# Shaping a nanobody against a Gemella DUF953 protein

The target is a DUF953 domain-containing protein from an unclassified Gemella, possibly just one domain of it: MMQTFEENIKNFLKIISDDAQNKLSTEEGAIVFVGRSSCPFCRKFAPKLKNVVDQLEKNVYFVDSENVFDNNLVSFREKYNIKTVPALLILKNNEVKVVMDSSLSEKEIENFILA

The starting binder is a nanobody: QVQLVESGGGLVQAGGSLRLSCAASGRTSSIYLVGWFRQAPGKERESVAAIGLGSGTAHYADSVKGRFTISRDNSKNTVYLQMNSLKPEDTAVYYCAAADNDYDGGPPTFDYWGQGTQVTVSS

Folding the sequences together gives this model.
């Protein structure tokens, strides 16, 4: 059954970029997904991310890259070198890791989150 | 190219309602986001509301939350702004604008703009 982008991210915690930057500075293991529904690559990536984090029982913070009222979004993306969406970020051992690759398999996404 | 035409502006008493329409034509398949902006005399233009054309996700300025509703009718290539409980400070020229799906930067880049429609709210 094909699901919409919105259905795939419905359990993610929608936040603005200022909150995401705080999570990535203070919450070990925080997972942030940056994307938008109109992006075909985001639509390809979202169901795989959902399956992985559901299995791992982990929360994902979602930053909507089409939110015109997210005033810090440009600075946030520059800080973490987020050039394209979809982007997946995690705070691990006081370091933020970033990947921007919609073609990652579920196993590769899992490895990124757990490594 | 995308052309945007606003309609529905006018004069209304405080507490009243108006519905603005933004009709899109041309290469509309490339746009992913339509926003409403407004500019009052002597002020800078500000964002009011925006809607994702694929997702239907709506975004609002704090000053209009609960009073304005943005919606879309994809079959007509039209986005609406329902403005309720209007206040004199809502008086402005309202513009619709669209962001192209070919660009993926920070905040959306609105490359297509309508000519604007005047909304005047009298006390």
């Amino acid at each position: 059954m094909m699901q919409t982008f919105e259905e795939n991210i419905k359990n993610f915690l929608k936040i603005i970029s200022d909150d995401a930057q705080n999570k990535l500075s203070t919450e070990e293991g925080a997972i942030v997904f940056v994307g938008r529904s109109s992006c075909p690559f985001c639509r390809k990536f979202a169901p795989k991310l959902k399956n992985v984090v559901d299995q791992l029982e982990k929360n994902v913070y979602f930053v909507d890259s089409e939110n015109v009222f997210d005033n810090n979004l440009v600075s946030f993306r520059e800080k973490y070198n987020i050039k394209t969406v979809p982007a997946l970020l995690i705070l691990k051992n006081n370091e933020v890791k970033v990947v921007m690759d919609s073609s990652l398999s579920e196993k590769e996404i899992e490895n990124f989150i757990l490594a | 190219q995308v052309q945007l035409v606003e309609s529905g502006g006018g004069l209304v008493q405080a507490g009243g309602s108006l519905r603005l329409s933004c009709a899109a034509s041309g290469r509309t398949s490339s746009i992913y986001l339509v926003g409403w902006f407004r500019q009052a005399p002597g002020k800078e233009r500000e964002s009011v509301a925006a809607i994702g054309l694929g997702s239907g996700t709506a975004h609002y300025a704090d000053s209009v939350k609960g009073r304005f509703t943005i919606s879309r009718d994809n079959s007509k290539n039209t986005v609406y702004l329902q403005m309720n409980s209007l206040k004199p400070e809502d008086t402005a020229v309202y513009y619709c604008a669209a962001a192209d799906n070919d660009y993926d930067g920070g905040p959306p880049t609105f490359d297509y703009w309508g000519q604007g429609t005047q909304v005047t709210v009298s006390s």

The site is mostly loops. On the target, R36 and S38 meet the nanobody's CDR1, while the stretch from E66 to F69 touches all three CDRs and the framework. Target helices contribute E6, which meets CDR2, and V74 and R77, which meet CDR3. Numbering runs sequentially along each chain and follows no antibody scheme.

Every structure and outcome here comes from computation, with no assay behind it. Each candidate is compared with the reference, the best design up to that point.

## Where CDR2 and CDR3 meet the target

Combining A50H, S55I and Y103F yields a binder predicted to grip the target less firmly than the starting design. In the reference, binder A50 grazes target V68 and F69, S55 rests against target E6, and Y103 brushes target R36. The candidate has no reliable pose. Crowding at 50 or the lost hydroxyl at 55 could be responsible, but the effects cannot be separated.

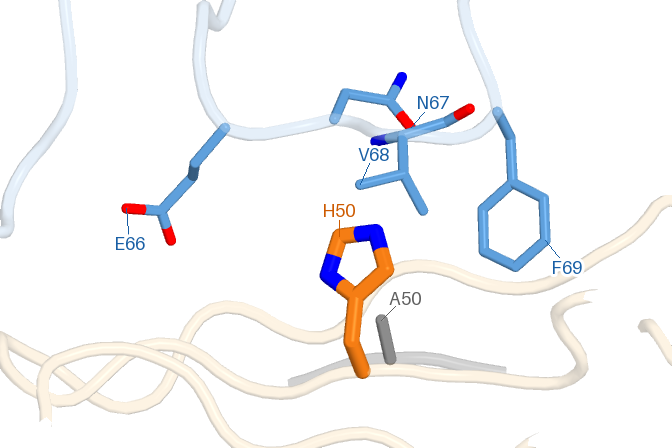
A50H beside target E66, N67, V68 and F69, with the old side chain gray, the new one orange and target residues blue. In every panel, a dashed line is a polar contact in that particular model; the description keeps to bonds found in a majority of the models.

The D104E and G105S substitutions compromise predicted affinity. Binder D104 lightly touches target R77 and K83 to V85, and the backbone of G105 hydrogen-bonds to target R77. With the longer acid and the serine, the pose becomes uncertain. Glycine allows backbone angles that other residues resist, which this turn may need.

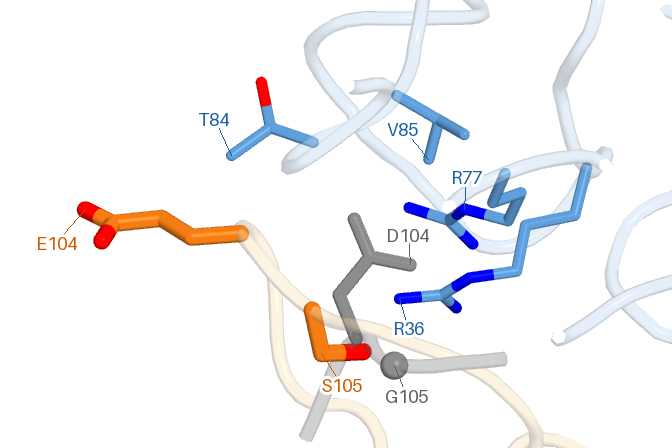
D104E and G105S, laid onto the earlier pose, with target R36, R77, T84 and V85.

## Around the target's R36 and S38

As for G54S, N101D and Y103E, the binder ends up binding about as well as before in the model. Binder residue 54 shifts its faint contact from target S37 to R43, residue 103 shifts from target R36 to F41, and residue 101 drifts off target R36 and S38. These contacts are marginal to begin with, so perhaps little is at stake.

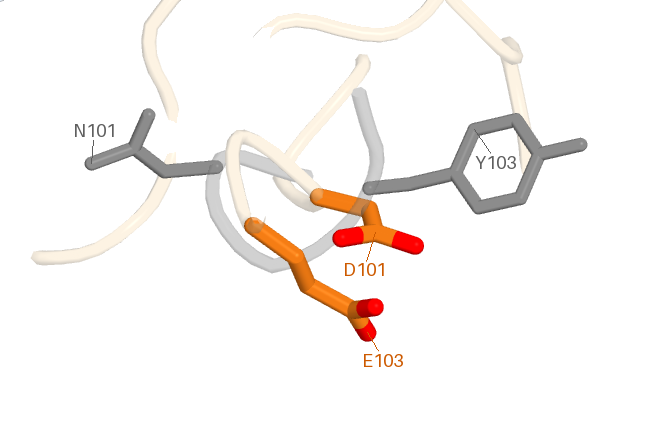
N101D and Y103E, with the old binder laid onto the new pose and no target residue close enough to draw.

Y32I, G54S and N101D together leave computed binding essentially unaltered. Binder Y32 lies against target R36 and S38, whereas isoleucine keeps only S38. Binder S54 skims target S37 and S38, and D101 skims S38 and P40. A ring at 32 appears dispensable here, and the starting design remains the reference.

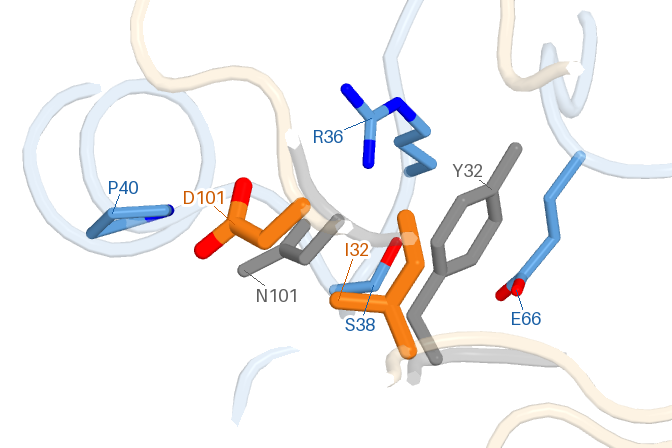
Y32I and N101D with target R36, S38, P40 and E66.

Following Y103M, G105A and G106A, predicted binding is reduced. Binder Y103 gives up its ring near target R36, while methyl groups arrive at G105, the hydrogen-bond partner of target R77, and at G106, which grazes target S65 and R77. No convincing pose emerges. Replacing G105 again accompanies a loss, consistent with a turn that needs glycine.

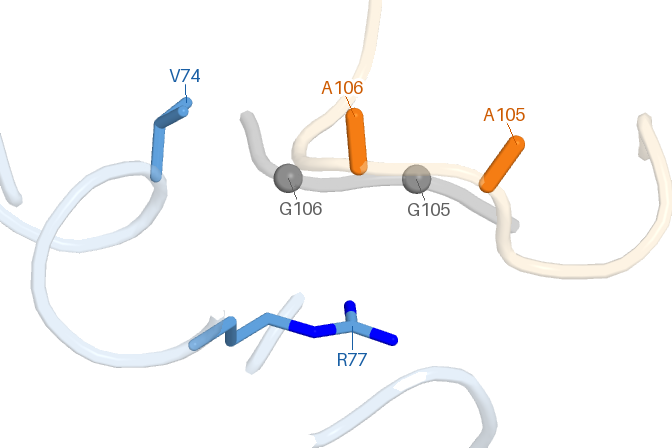
G105A and G106A with target V74 and R77.

Between the reference and the Y32T, N101W, D104Y candidate, the better predicted binder is the reference. Threonine shrinks the binder side chain lying on target R36 and S38, while large rings replace the small polar residues near that pair and near target V85. The model cannot place this binder reliably, so the contacts do not reveal which change matters.

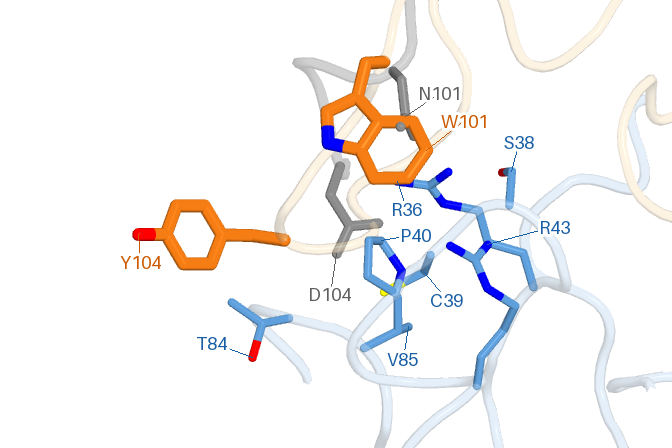
D104Y and N101W, laid onto the earlier pose, with target R36, S38, P40, T84 and V85.

Y32R, G52T and N101Q yield a binder expected to hold the target less firmly, again with no settled pose. Arginine at binder position 32 may be repelled by target R36. Threonine adds a branched side chain where binder G52 grazes target E66, and glutamine lengthens the amide near target R36 and S38.

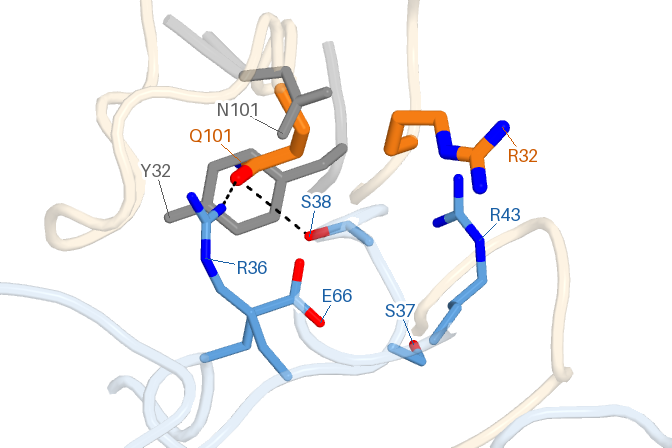
Y32R and N101Q with target R36, S37, S38, R43 and E66.

## Along the target's D64 to F69 stretch

The Y32F and H59W substitutions boost predicted affinity. Binder H59 lies against target N67 and F69, and tryptophan keeps both while extending to D64 and E66. Binder F32 retains target R36 and S38 and also reaches E66. Elsewhere, binder N101 gains a hydrogen bond to the backbone of target S38, and Y103 settles against target P40.

The broad indole plausibly covers this stretch better than histidine can, though neither substitution is tested alone. Both carry forward into the new reference.

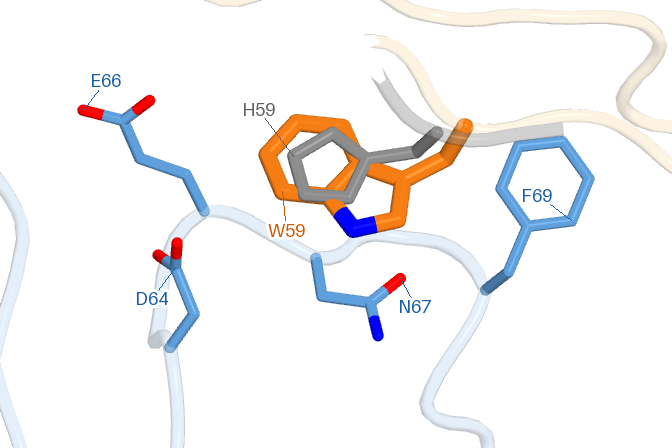
H59W with target D64, E66, N67 and F69.

As for Y103E and P108V, the modelled binder ends up binding better. Binder P108, which by now only brushes target S65, becomes a valine lightly touching R36, S65, E66 and V68. Position 103 trades packing on target P40 for a faint contact with F41. The backbone of binder G106 gains a hydrogen bond to target R36, while F32 loses its packing there.

Removing proline's constraint may let CDR3 settle differently, although the side-chain contacts alone do not explain the gain. Both substitutions join the reference.

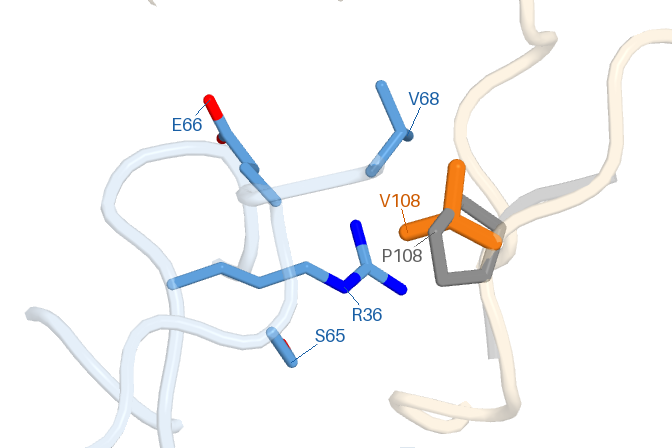
P108V with target R36, S65, E66 and V68.

For L33F and G52K, computed binding is much weaker. Binder L33 now just touches target E66 and V68, and G52 grazes E66. Lysine might seem a natural partner for that glutamate, yet the candidate has no dependable pose. Light contact need not mean spare room, and these positions may be too confined for a ring and a long chain.

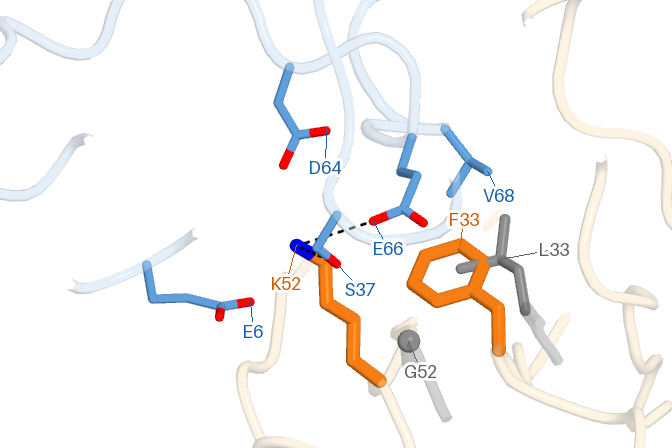
G52K and L33F with target E6, S37, D64, E66 and V68.

## CDR3 and its neighbors

Following N101M, P107E and F110W, predicted binding is reduced. Binder N101 hydrogen-bonds to target R36 and the backbone of S38, whereas methionine merely brushes S38. Binder position 107 moves from target R77 to V74, W110 stays against target V68, and S55 regains target E6. Losing the polar contacts at 101 without new packing there may contribute.

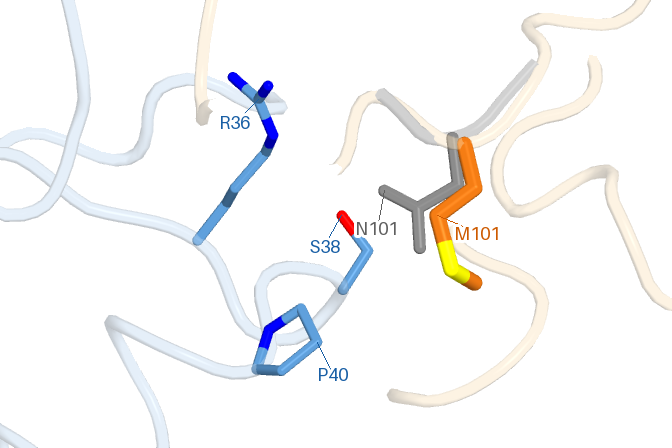
N101M with target R36, S38 and P40.

Between the reference and the L33H, E103F, G106E candidate, the reference is by far the better predicted binder. Histidine puts a polar ring in place of the binder's leucine near target E66 and V68. Phenylalanine removes the charge near target F41, and glutamate replaces a glycine whose backbone bonds to target R36. The pose is unresolved, and suspicion again falls partly on position 33.

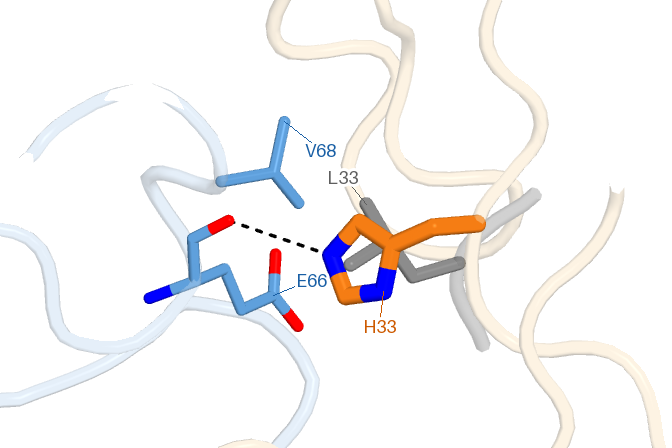
L33H with target E66 and V68.

G54I, N101Y and F110Y yield a binder predicted to grip the target more firmly. Binder G54 has no consistent contact, but isoleucine sits against target S38. Tyrosine at 101 exchanges asparagine's hydrogen bonds for packing on target P40, and Y110 keeps target V68. Binder S55 also packs against target E6, and V108 against target V68.

The gain comes despite losing binder D102's salt bridge to target R36 and a backbone hydrogen bond between binder G105 and target V85. Added packing probably compensates, and aromatic rings often pair well with proline. Still, the earlier candidate with tryptophan at 101 shows that a ring is no guarantee. All three substitutions carry forward.

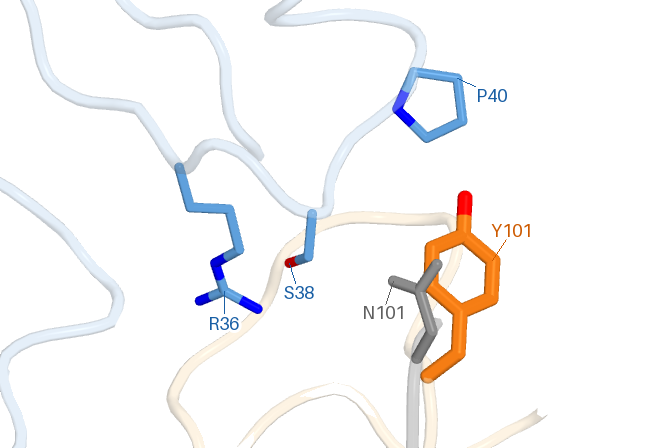
N101Y with target R36, S38 and P40.

The A50S and G106R substitutions compromise predicted affinity. Binder S50 grazes target V68 and F69 as alanine does, and R106 preserves the backbone hydrogen bond to target R36. Binder G105 recovers its bond to target V85 and P107 packs against target R77, but V108 loses its packing on target V68. That loss, or a positive charge near the target's arginines, may outweigh the gains.

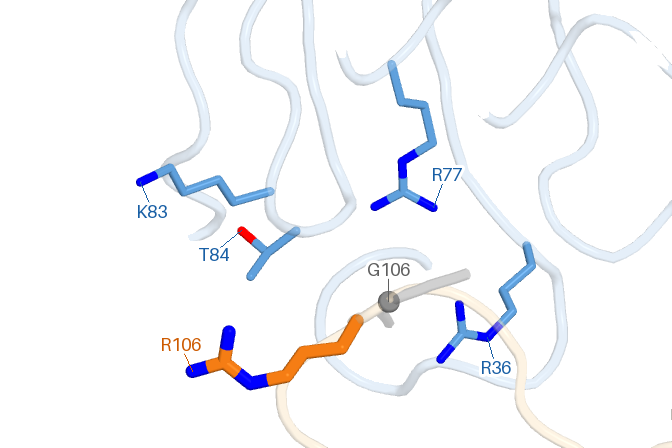
G106R with target R36, R77, K83 and T84.

## CDR2 and its neighbors

As for L33R and S55E, the binder ends up binding far worse in the model, with no trustworthy pose. Arginine could in principle pair with target E66, but it replaces a leucine that may help support the binder's loops. Glutamate at binder position 55 puts a negative charge where serine rests against target E6, inviting repulsion.

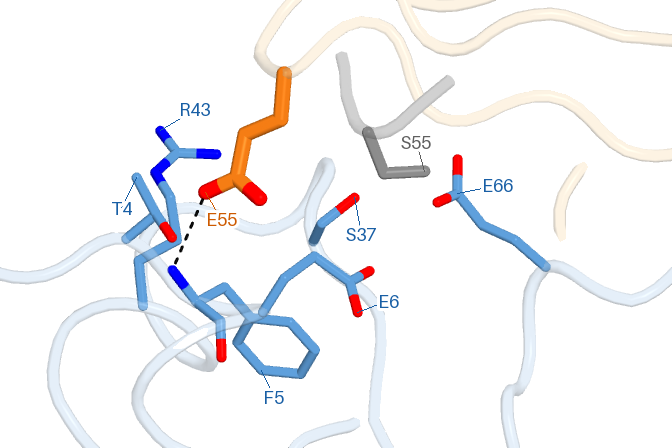
S55E with target T4, F5, E6, S37, R43 and E66.

For A50K and G52A, computed binding is much weaker. Lysine brings length and charge to the spot where binder A50 grazes target V68 and F69, and alanine adds a methyl near target E66. No reliable pose results. Histidine and lysine at 50 both accompany a lost pose while serine does not, suggesting limited space.

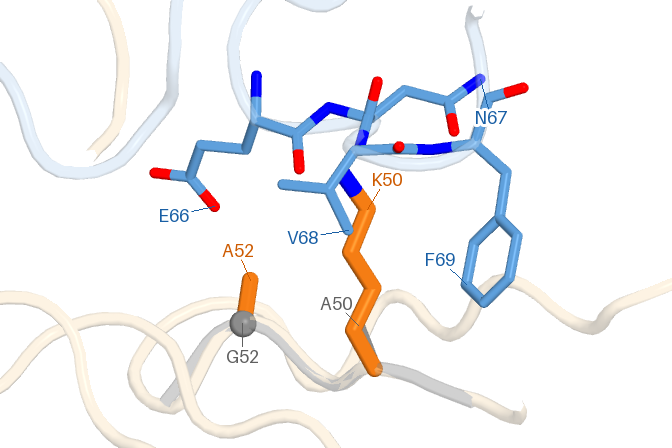
A50K and G52A, laid onto the earlier pose, with target E66, N67, V68 and F69.

Following G52N and P107E, predicted binding is sharply reduced and the pose is uncertain. Binder G52 lightly touches target E66, and P107 skims target R36, V74 and R77. An earlier candidate retains a pose with P107E, whereas none does with a replacement for G52. That makes the glycine the likelier cause, though it is never changed alone.

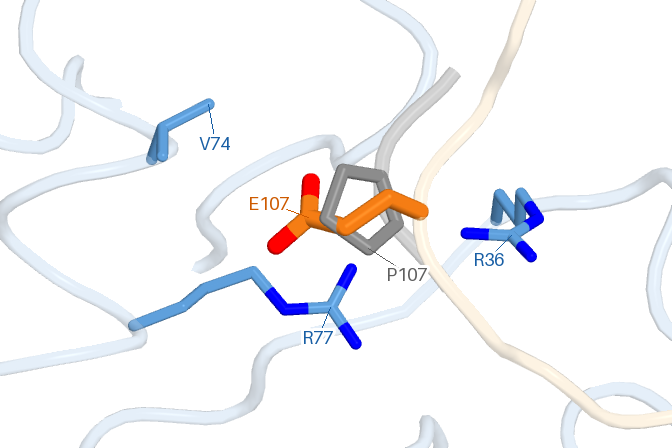
P107E with target R36, V74 and R77.

## What this target wants

The best design carries Y32F, G54I, H59W, N101Y, Y103E, P108V and F110Y. It has a confidently modelled interface and is predicted to bind far better than the start: QVQLVESGGGLVQAGGSLRLSCAASGRTSSIFLVGWFRQAPGKERESVAAIGLISGTAWYADSVKGRFTISRDNSKNTVYLQMNSLKPEDTAVYYCAAADYDEDGGPVTYDYWGQGTQVTVSS

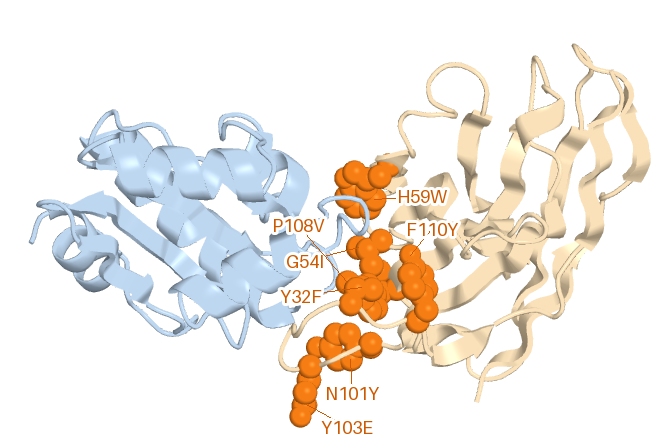
The whole final complex, with the target pale blue, the binder pale orange and side chains that differ from the start as orange spheres.

The predictions favor aromatic and nonpolar cover over the target's loops. Binder W59 spans target D64, E66, N67 and F69, with framework S47 and A61 also against F69. Binder V108 and Y110 cover target V68, F32 and I54 meet target S38, and Y101 lies on target P40. Because these substitutions arrive in groups, the evidence supports the combinations more than any single residue.

The hydrogen bonds come from the binder's CDR3 backbone: D104 to target V85, G105 to target R36 and R77, and G106 to R36. The predictions favor leaving this aspartate and both glycines intact, and keeping a small, uncharged serine at binder position 55 against target E6.

They also favor retaining binder L33 and G52 and a small residue at 50, however slight their contacts look. Bulk or charge at these positions is the thing to avoid, even when target E66 seems to offer a salt bridge.